Student: The target is a DUF433 domain-containing protein from Flavobacteriaceae.

Target sequence: MKIKRRIQVHPTDIQNITGFSLRHSQRILKRLKEMKGKSKNQIITTQELADYLGIDLEIVQDYIDY

Starting nanobody sequence: AVQLQASGGGFVQPGGSLRLSCAASGFTSSINSMGWFRQAPGKEREFVSAIALQMPITYYADSVKGRFTISRDNSKNTVYLQMNSLRAEDTATYYCAASGENLSKDESDYDYWGQGTQVTVSS

The predicted pose of the binder on its target:
Amino acid sequence: MKIKRRIQVHPTDIQNITGFSLRHSQRILKRLKEMKGKSKNQIITTQELADYLGIDLEIVQDYIDY
Amino acid sequence: AVQLQASGGGFVQPGGSLRLSCAASGFTSSINSMGWFRQAPGKEREFVSAIALQMPITYYADSVKGRFTISRDNSKNTVYLQMNSLRAEDTATYYCAASGENLSKDESDYDYWGQGTQVTVSS
Repeated sequence: MKIKRRIQVHPTDIQNITGFSLRHSQRILKRLKEMKGKSKNQIITTQELADYLGIDLEIVQDYIDY
Repeated sequence: AVQLQASGGGFVQPGGSLRLSCAASGFTSSINSMGWFRQAPGKEREFVSAIALQMPITYYADSVKGRFTISRDNSKNTVYLQMNSLRAEDTATYYCAASGENLSKDESDYDYWGQGTQVTVSS
């Protein structure tokens, strides 16, 4: 059995992990892109979110894998 | 150095509840997460639950999800584990742990450990 793991972070992922509102989660994602110096076409990865939140990547993946 | 003091263990009937506490003292500014592990006689120590101290993030082992709730006291560097609907298989020594790194399921990532508190679930 293979499980496809999404790498791109969406605002709803932040919402599910933290319990913050969608609007607050959107602001966090935008801030994270700014902190990483990303252009608007570049994504935030699950590893980058894990580092920002202070949790292991495995835990982020557990939340986003449904 | 950080010292962890776990308490709240005891003897309880199946279906009952207990609340564990873990108080951190010493250089507590160095810790970023706290959690609970447990070890039954003859078994390997296993992850139970953890909480991040800087973000409102909790995480649970599948075996306790929905029955246990981890929380913290913002003013006292104390975490709690509310254990409901206890079963015989929850019988173990429960250890509080703290990490200066990311919240993790892996016991090797935890730098500081308490002495443990015994939880016994029996009729």

Tutor: Every structure and every effect on binding here is a computational prediction, with nothing measured.

Student: Numbering sequentially along each chain, the first trial changes the binder's methionine 55 to aspartate, in CDR2. What happens?

Tutor: It ranks far worse than the starting design, which remains our baseline. Met55 rests against the target's Phe20, whereas the mutant has no reliable predicted placement. A short, charged side chain probably makes a poor partner for an aromatic ring.

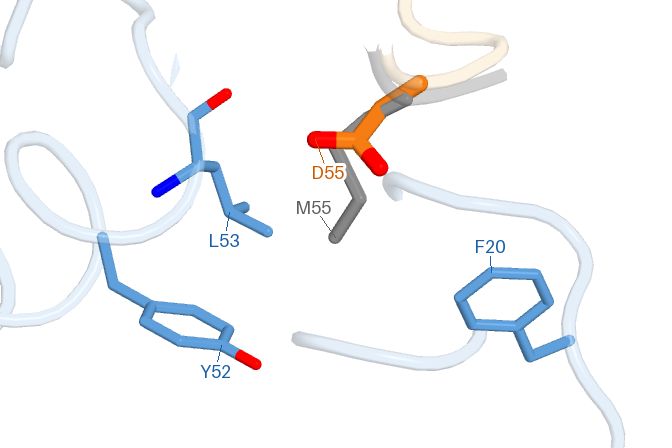
Methionine 55 to aspartate, overlaid on the baseline pose, with the old side chain gray, the new one orange, and target Phe20, Tyr52 and Leu53 blue. Throughout, dashed lines are the polar contacts of just the one model drawn; the text follows the consensus of the predictions, so the two can differ.

Student: What about the binder's tyrosine 59 to phenylalanine, also in CDR2?

Tutor: That ranks far worse too. Tyr59 lies against the target's Ile59 and Asp62 and hydrogen-bonds to that aspartate. Phenylalanine lacks only the hydroxyl, which suggests that the bond matters, although the mutant's own contacts are uncertain.

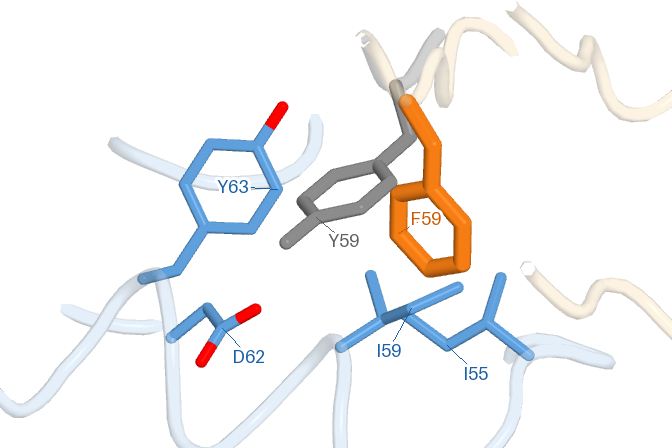
Tyrosine 59 to phenylalanine, overlaid on the baseline pose near target Ile59, Asp62 and Tyr63.

Student: And tyrosine 59 to leucine?

Tutor: Again the design ranks far worse, and its placement is unclear. Leucine stays hydrophobic, but gives up both the ring and any side-chain hydrogen bond to the target's Asp62.

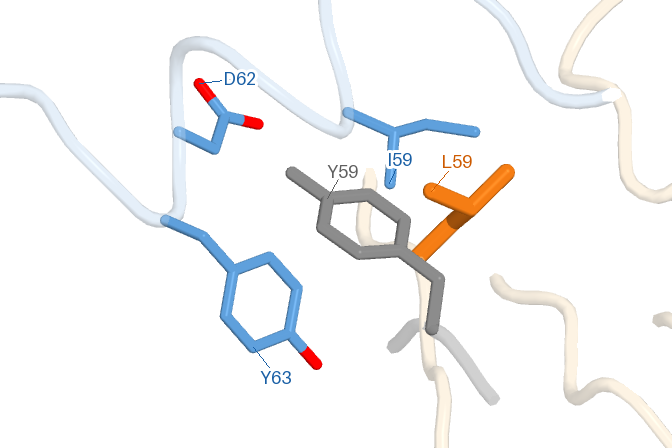
Tyrosine 59 to leucine, beside target Ile59, Asp62 and Tyr63.

Student: How does the binder's isoleucine 57 to leucine fare, in the same loop?

Tutor: It ranks far worse. Ile57 nestles among the target's Ile17, Thr18, Leu53 and Ile55, a mostly hydrophobic patch. Leucine has the same size but branches farther from the backbone, and no dependable complex emerges with it. The patch seems to select for shape as well as greasiness.

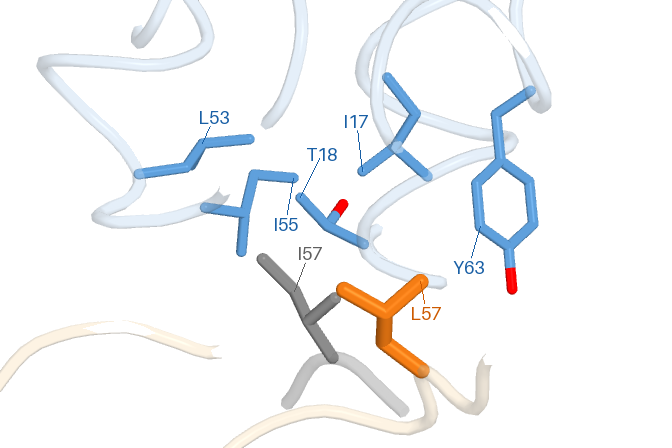
Isoleucine 57 to leucine, among target Ile17, Thr18, Leu53 and Ile55.

Student: What does the binder's tyrosine 59 to lysine do?

Tutor: This mutation ranks far worse. Lysine could in principle pair with the target's Asp62, but the prediction settles on no convincing arrangement. Charge apparently cannot replace tyrosine's combination of ring packing and hydrogen bonding.

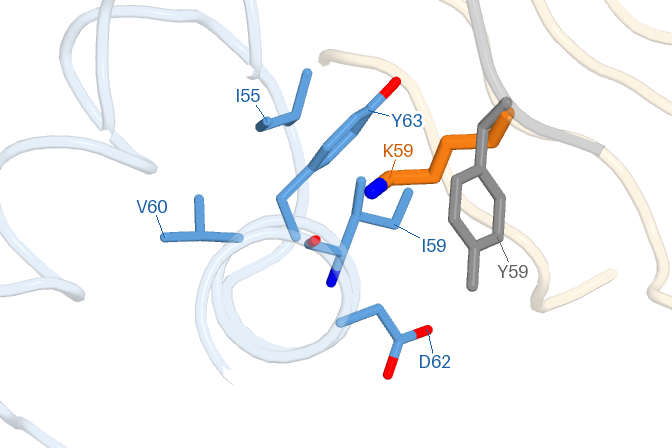
Tyrosine 59 to lysine, superimposed on the baseline pose near target Ile59, Asp62 and Tyr63.

Student: In the binder's CDR3, what comes of asparagine 102 to proline?

Tutor: The result ranks far worse, with no trustworthy pose. Asn102 sits against the target's Gly54 and Ile55, and next door the binder's Leu103 makes backbone hydrogen bonds to that same target loop. Proline removes the side-chain amide and restricts the backbone, either of which could upset this pairing.

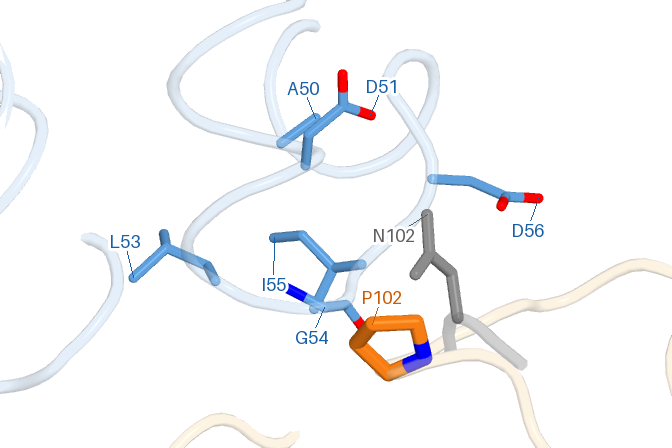
Asparagine 102 to proline, overlaid on the baseline pose by target Gly54, Ile55 and Asp56.

Student: And the binder's tyrosine 59 to tryptophan?

Tutor: It ranks far worse, leaving the docking uncertain. Tryptophan is aromatic and can donate a hydrogen bond, but it is bulkier and its donor sits elsewhere. It probably cannot reproduce tyrosine's fit against the target's Ile59 and Asp62.

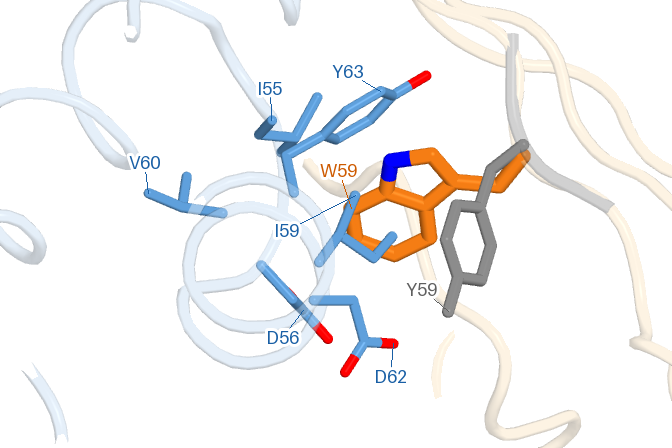
Tyrosine 59 to tryptophan, laid onto the baseline pose near target Ile59, Asp62 and Tyr63.

Student: How about proline 56 to leucine, in the binder's CDR2?

Tutor: That ranks about the same, so the baseline stays. Pro56 touches the target's Thr18 and Phe20, while leucine finds no lasting partner. The binder's Ile57 also loses target Ile17, and its Asn102 gains a contact with target Asp56. Proline's packing appears dispensable here.

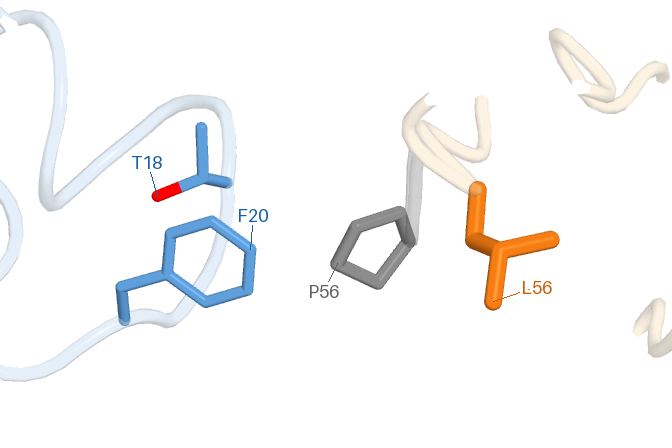
Proline 56 to leucine, with target Thr18 and Phe20.

Student: And proline 56 to phenylalanine?

Tutor: The ranking is essentially unchanged, and the mutation is not kept. The new ring does not take over proline's contacts with the target's Thr18 and Phe20, and the binder's Ile57 again loses target Ile17. The extra hydrophobic surface seems to go unused.

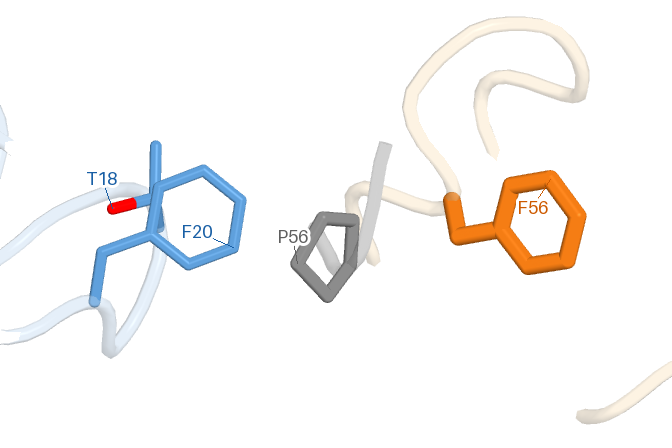
Proline 56 to phenylalanine, with target Thr18 and Phe20.

Student: What happens with the binder's leucine 103 to glutamine, in CDR3?

Tutor: It ranks far worse, and the binder cannot be placed with confidence. Leu103 pairs its backbone with those of the target's Gly54 and Asp56 while leaning on target Ile55 and Ile59. Glutamine offers the same backbone groups, so the likelier problem is a polar side chain facing those isoleucines.

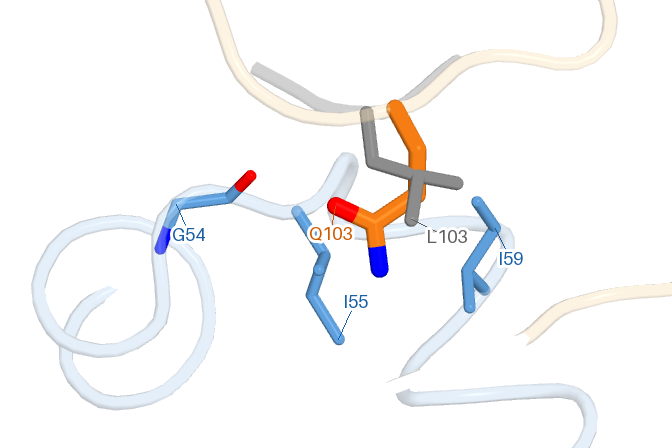
Leucine 103 to glutamine, overlaid on the baseline pose by target Gly54, Ile55 and Ile59.

Student: What about its neighbour, asparagine 102 to serine?

Tutor: This ranks worse, though less severely than proline did. Serine may be too short to match asparagine's fit against the target's Gly54 and Ile55, but the mutant's pose is too doubtful to confirm that.

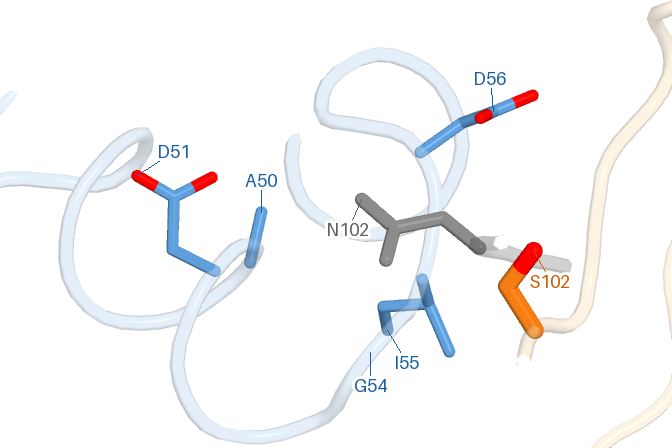
Asparagine 102 to serine, near target Gly54, Ile55 and Asp56.

Student: And the binder's isoleucine 57 to phenylalanine?

Tutor: Phenylalanine ranks far worse and yields no reliable complex. A broad, flat ring presumably fits poorly where isoleucine meets the target's Ile17, Thr18, Leu53 and Ile55. As with leucine, being hydrophobic is not enough.

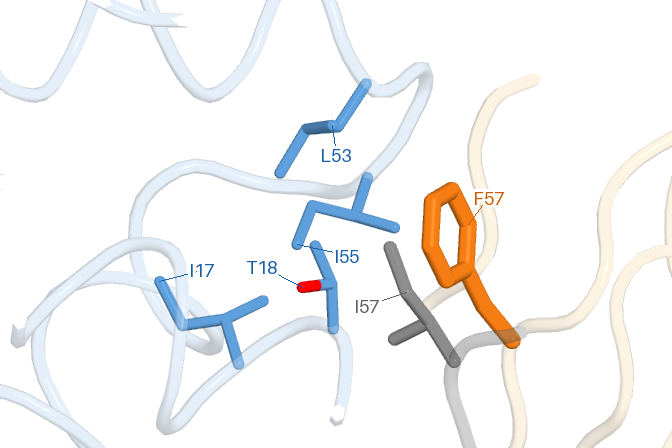
Isoleucine 57 to phenylalanine, among target Ile17, Thr18, Leu53 and Ile55.

Student: How does the binder's tyrosine 59 to arginine compare with the baseline?

Tutor: It ranks far worse, with its position on the target unresolved. Arginine can bond to carboxylates such as the target's Asp62, but like the other replacements it lacks the hydroxyl-tipped ring this spot seems to prefer.

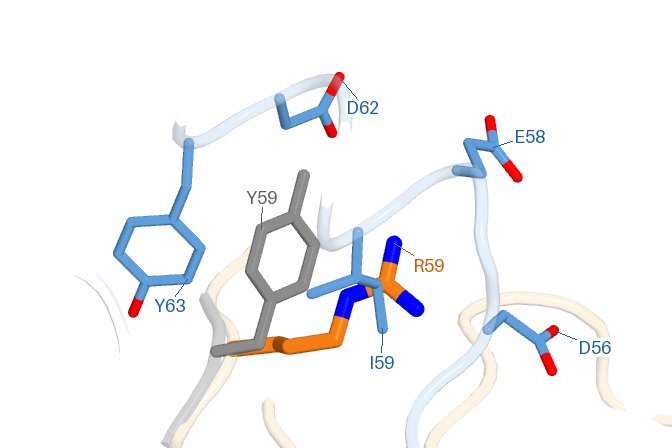
Tyrosine 59 to arginine, superimposed on the baseline pose near target Glu58, Ile59 and Asp62.

Student: What about the binder's proline 56 to tryptophan?

Tutor: It ranks about level, so the starting design is still the baseline. Tryptophan holds no steady contact with the target. The binder's Ile57 loses target Ile17 and Leu53, and its Thr58 loses a backbone hydrogen bond to target Tyr63. The contacts do not explain why this costs so little.

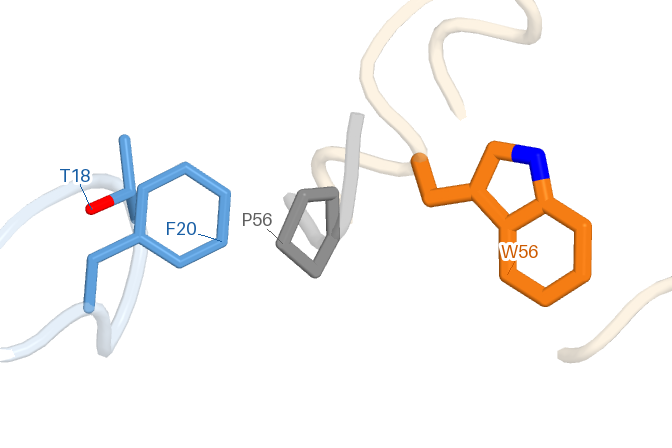
Proline 56 to tryptophan, with target Thr18 and Phe20.

Student: What does aspartate 109 to lysine do, in the binder's CDR3?

Tutor: It ranks better and becomes the baseline. Asp109 sits close to the target's Asp56, putting negative charges together, while Lys109 forms a salt bridge with it. The gain plausibly comes from turning repulsion into attraction.

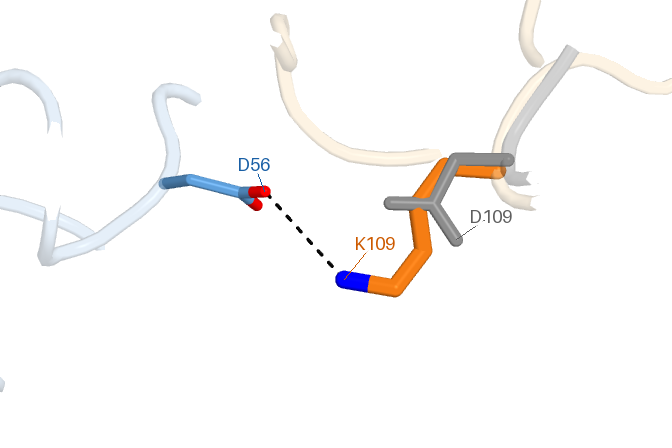
Aspartate 109 to lysine, beside target Asp56.

Student: With Lys109 in place, what about the binder's glycine 100 to leucine, also in CDR3?

Tutor: The design ranks better, and Leu100 is carried forward too. Neither residue consistently touches the target, so contacts offer no explanation. Replacing flexible glycine might steady the loop, but that is conjecture.

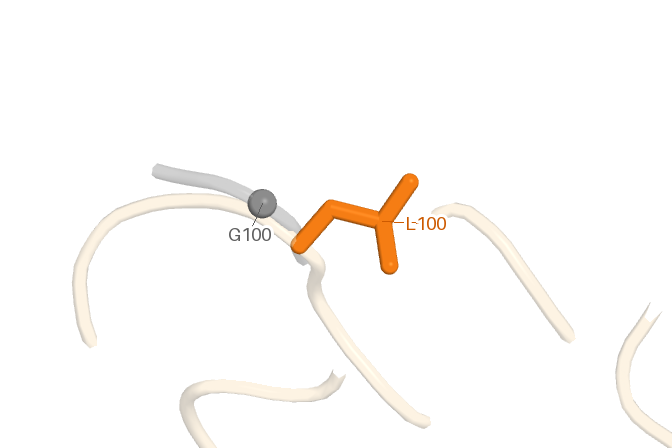
Glycine 100 to leucine, with no target residue close enough to draw.

Student: And aspartate 111 to asparagine, in the same binder loop?

Tutor: That ranks about the same and is left behind. Neither side chain engages the target. Unlike the binder's former Asp109, this aspartate shows no nearby like charge on the target, so there may be little repulsion to relieve.

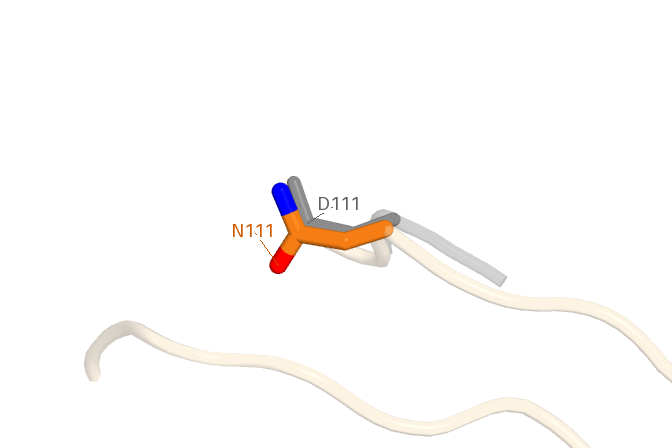
Aspartate 111 to asparagine, with no target residue near enough to show.

Student: How does alanine 52 to serine fare, in the binder's CDR2?

Tutor: It ranks better, joining Leu100 and Lys109 in the baseline. Position 52 has no stable target contact before or after. However, the binder's Asn32 in CDR1 now hydrogen-bonds to the backbone of target Gly54, and its Met55 reaches target Leu53. The added hydroxyl may act indirectly, adjusting how the loops sit.

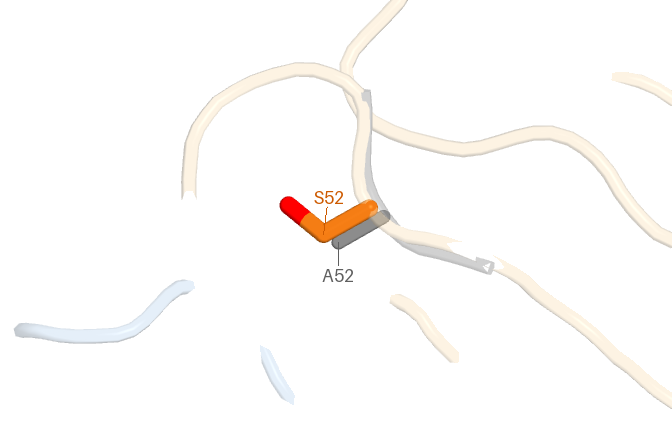
Alanine 52 to serine, with no target residue within drawing range.

Student: And the binder's proline 56 to arginine?

Tutor: It ranks worse, so proline stays. Arginine gives up the contacts with the target's Thr18 and Phe20 and makes no lasting new ones. The earlier replacements lost those without penalty, so that alone is no explanation. The positive charge or the changed baseline could be responsible.

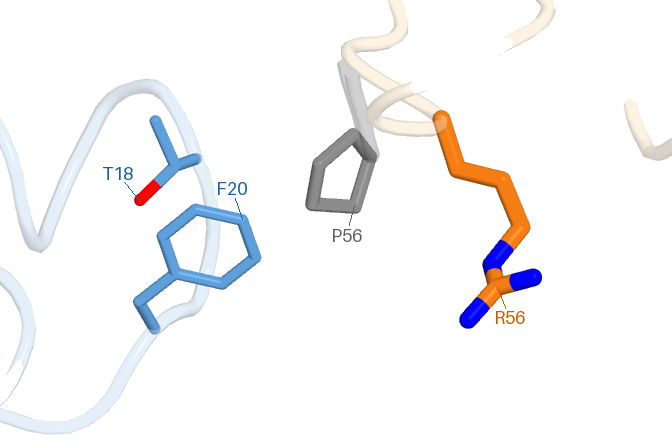
Proline 56 to arginine, with target Thr18 and Phe20.

Student: Which design comes out best overall?

Tutor: The one combining alanine 52 to serine, glycine 100 to leucine and aspartate 109 to lysine. It ranks far better than the start, and its interface is predicted with confidence.

Final sequence: AVQLQASGGGFVQPGGSLRLSCAASGFTSSINSMGWFRQAPGKEREFVSAISLQMPITYYADSVKGRFTISRDNSKNTVYLQMNSLRAEDTATYYCAASLENLSKDESKYDYWGQGTQVTVSS

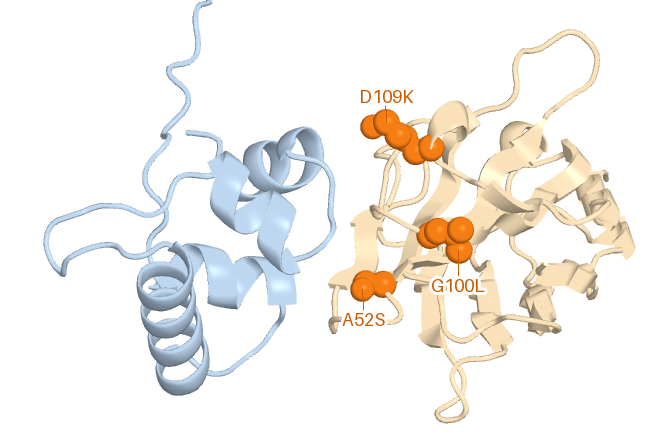
The final complex, with the target pale blue, the binder pale orange and the side chains that differ from the start as orange spheres.

Student: So what does this target want from a binder?

Tutor: The predictions favor closely fitted hydrophobic packing, with polar and positive partners for the target's acidic residues. In the binder's CDR2, that means a nonpolar Met55 against target Phe20 and Leu53, and the particular branching of Ile57 against target Ile17, Thr18, Leu53 and Ile55. The binder's Tyr59 supplies both a ring for packing and a hydrogen bond to target Asp62.

In CDR3, they favor Asn102 and a hydrophobic Leu103 along the target loop from Gly54 to Asp56. The binder's Asn102 and Ser104 hydrogen-bond to target Asp56, and its Lys109 adds a salt bridge there. Its Lys105, never varied, pairs with target Glu58 and Asp62. Binder Ser52 and Leu100 are favored without steady target contacts, so positions outside the interface deserve attention too.

Binder position 56 tolerates large hydrophobic residues in the starting design, but gains nothing from them. The predictions argue against giving the binder arginine at 56, aspartate at 55 or 109, glutamine at 103, or proline or serine at 102, and against even conservative swaps of its Ile57 and Tyr59.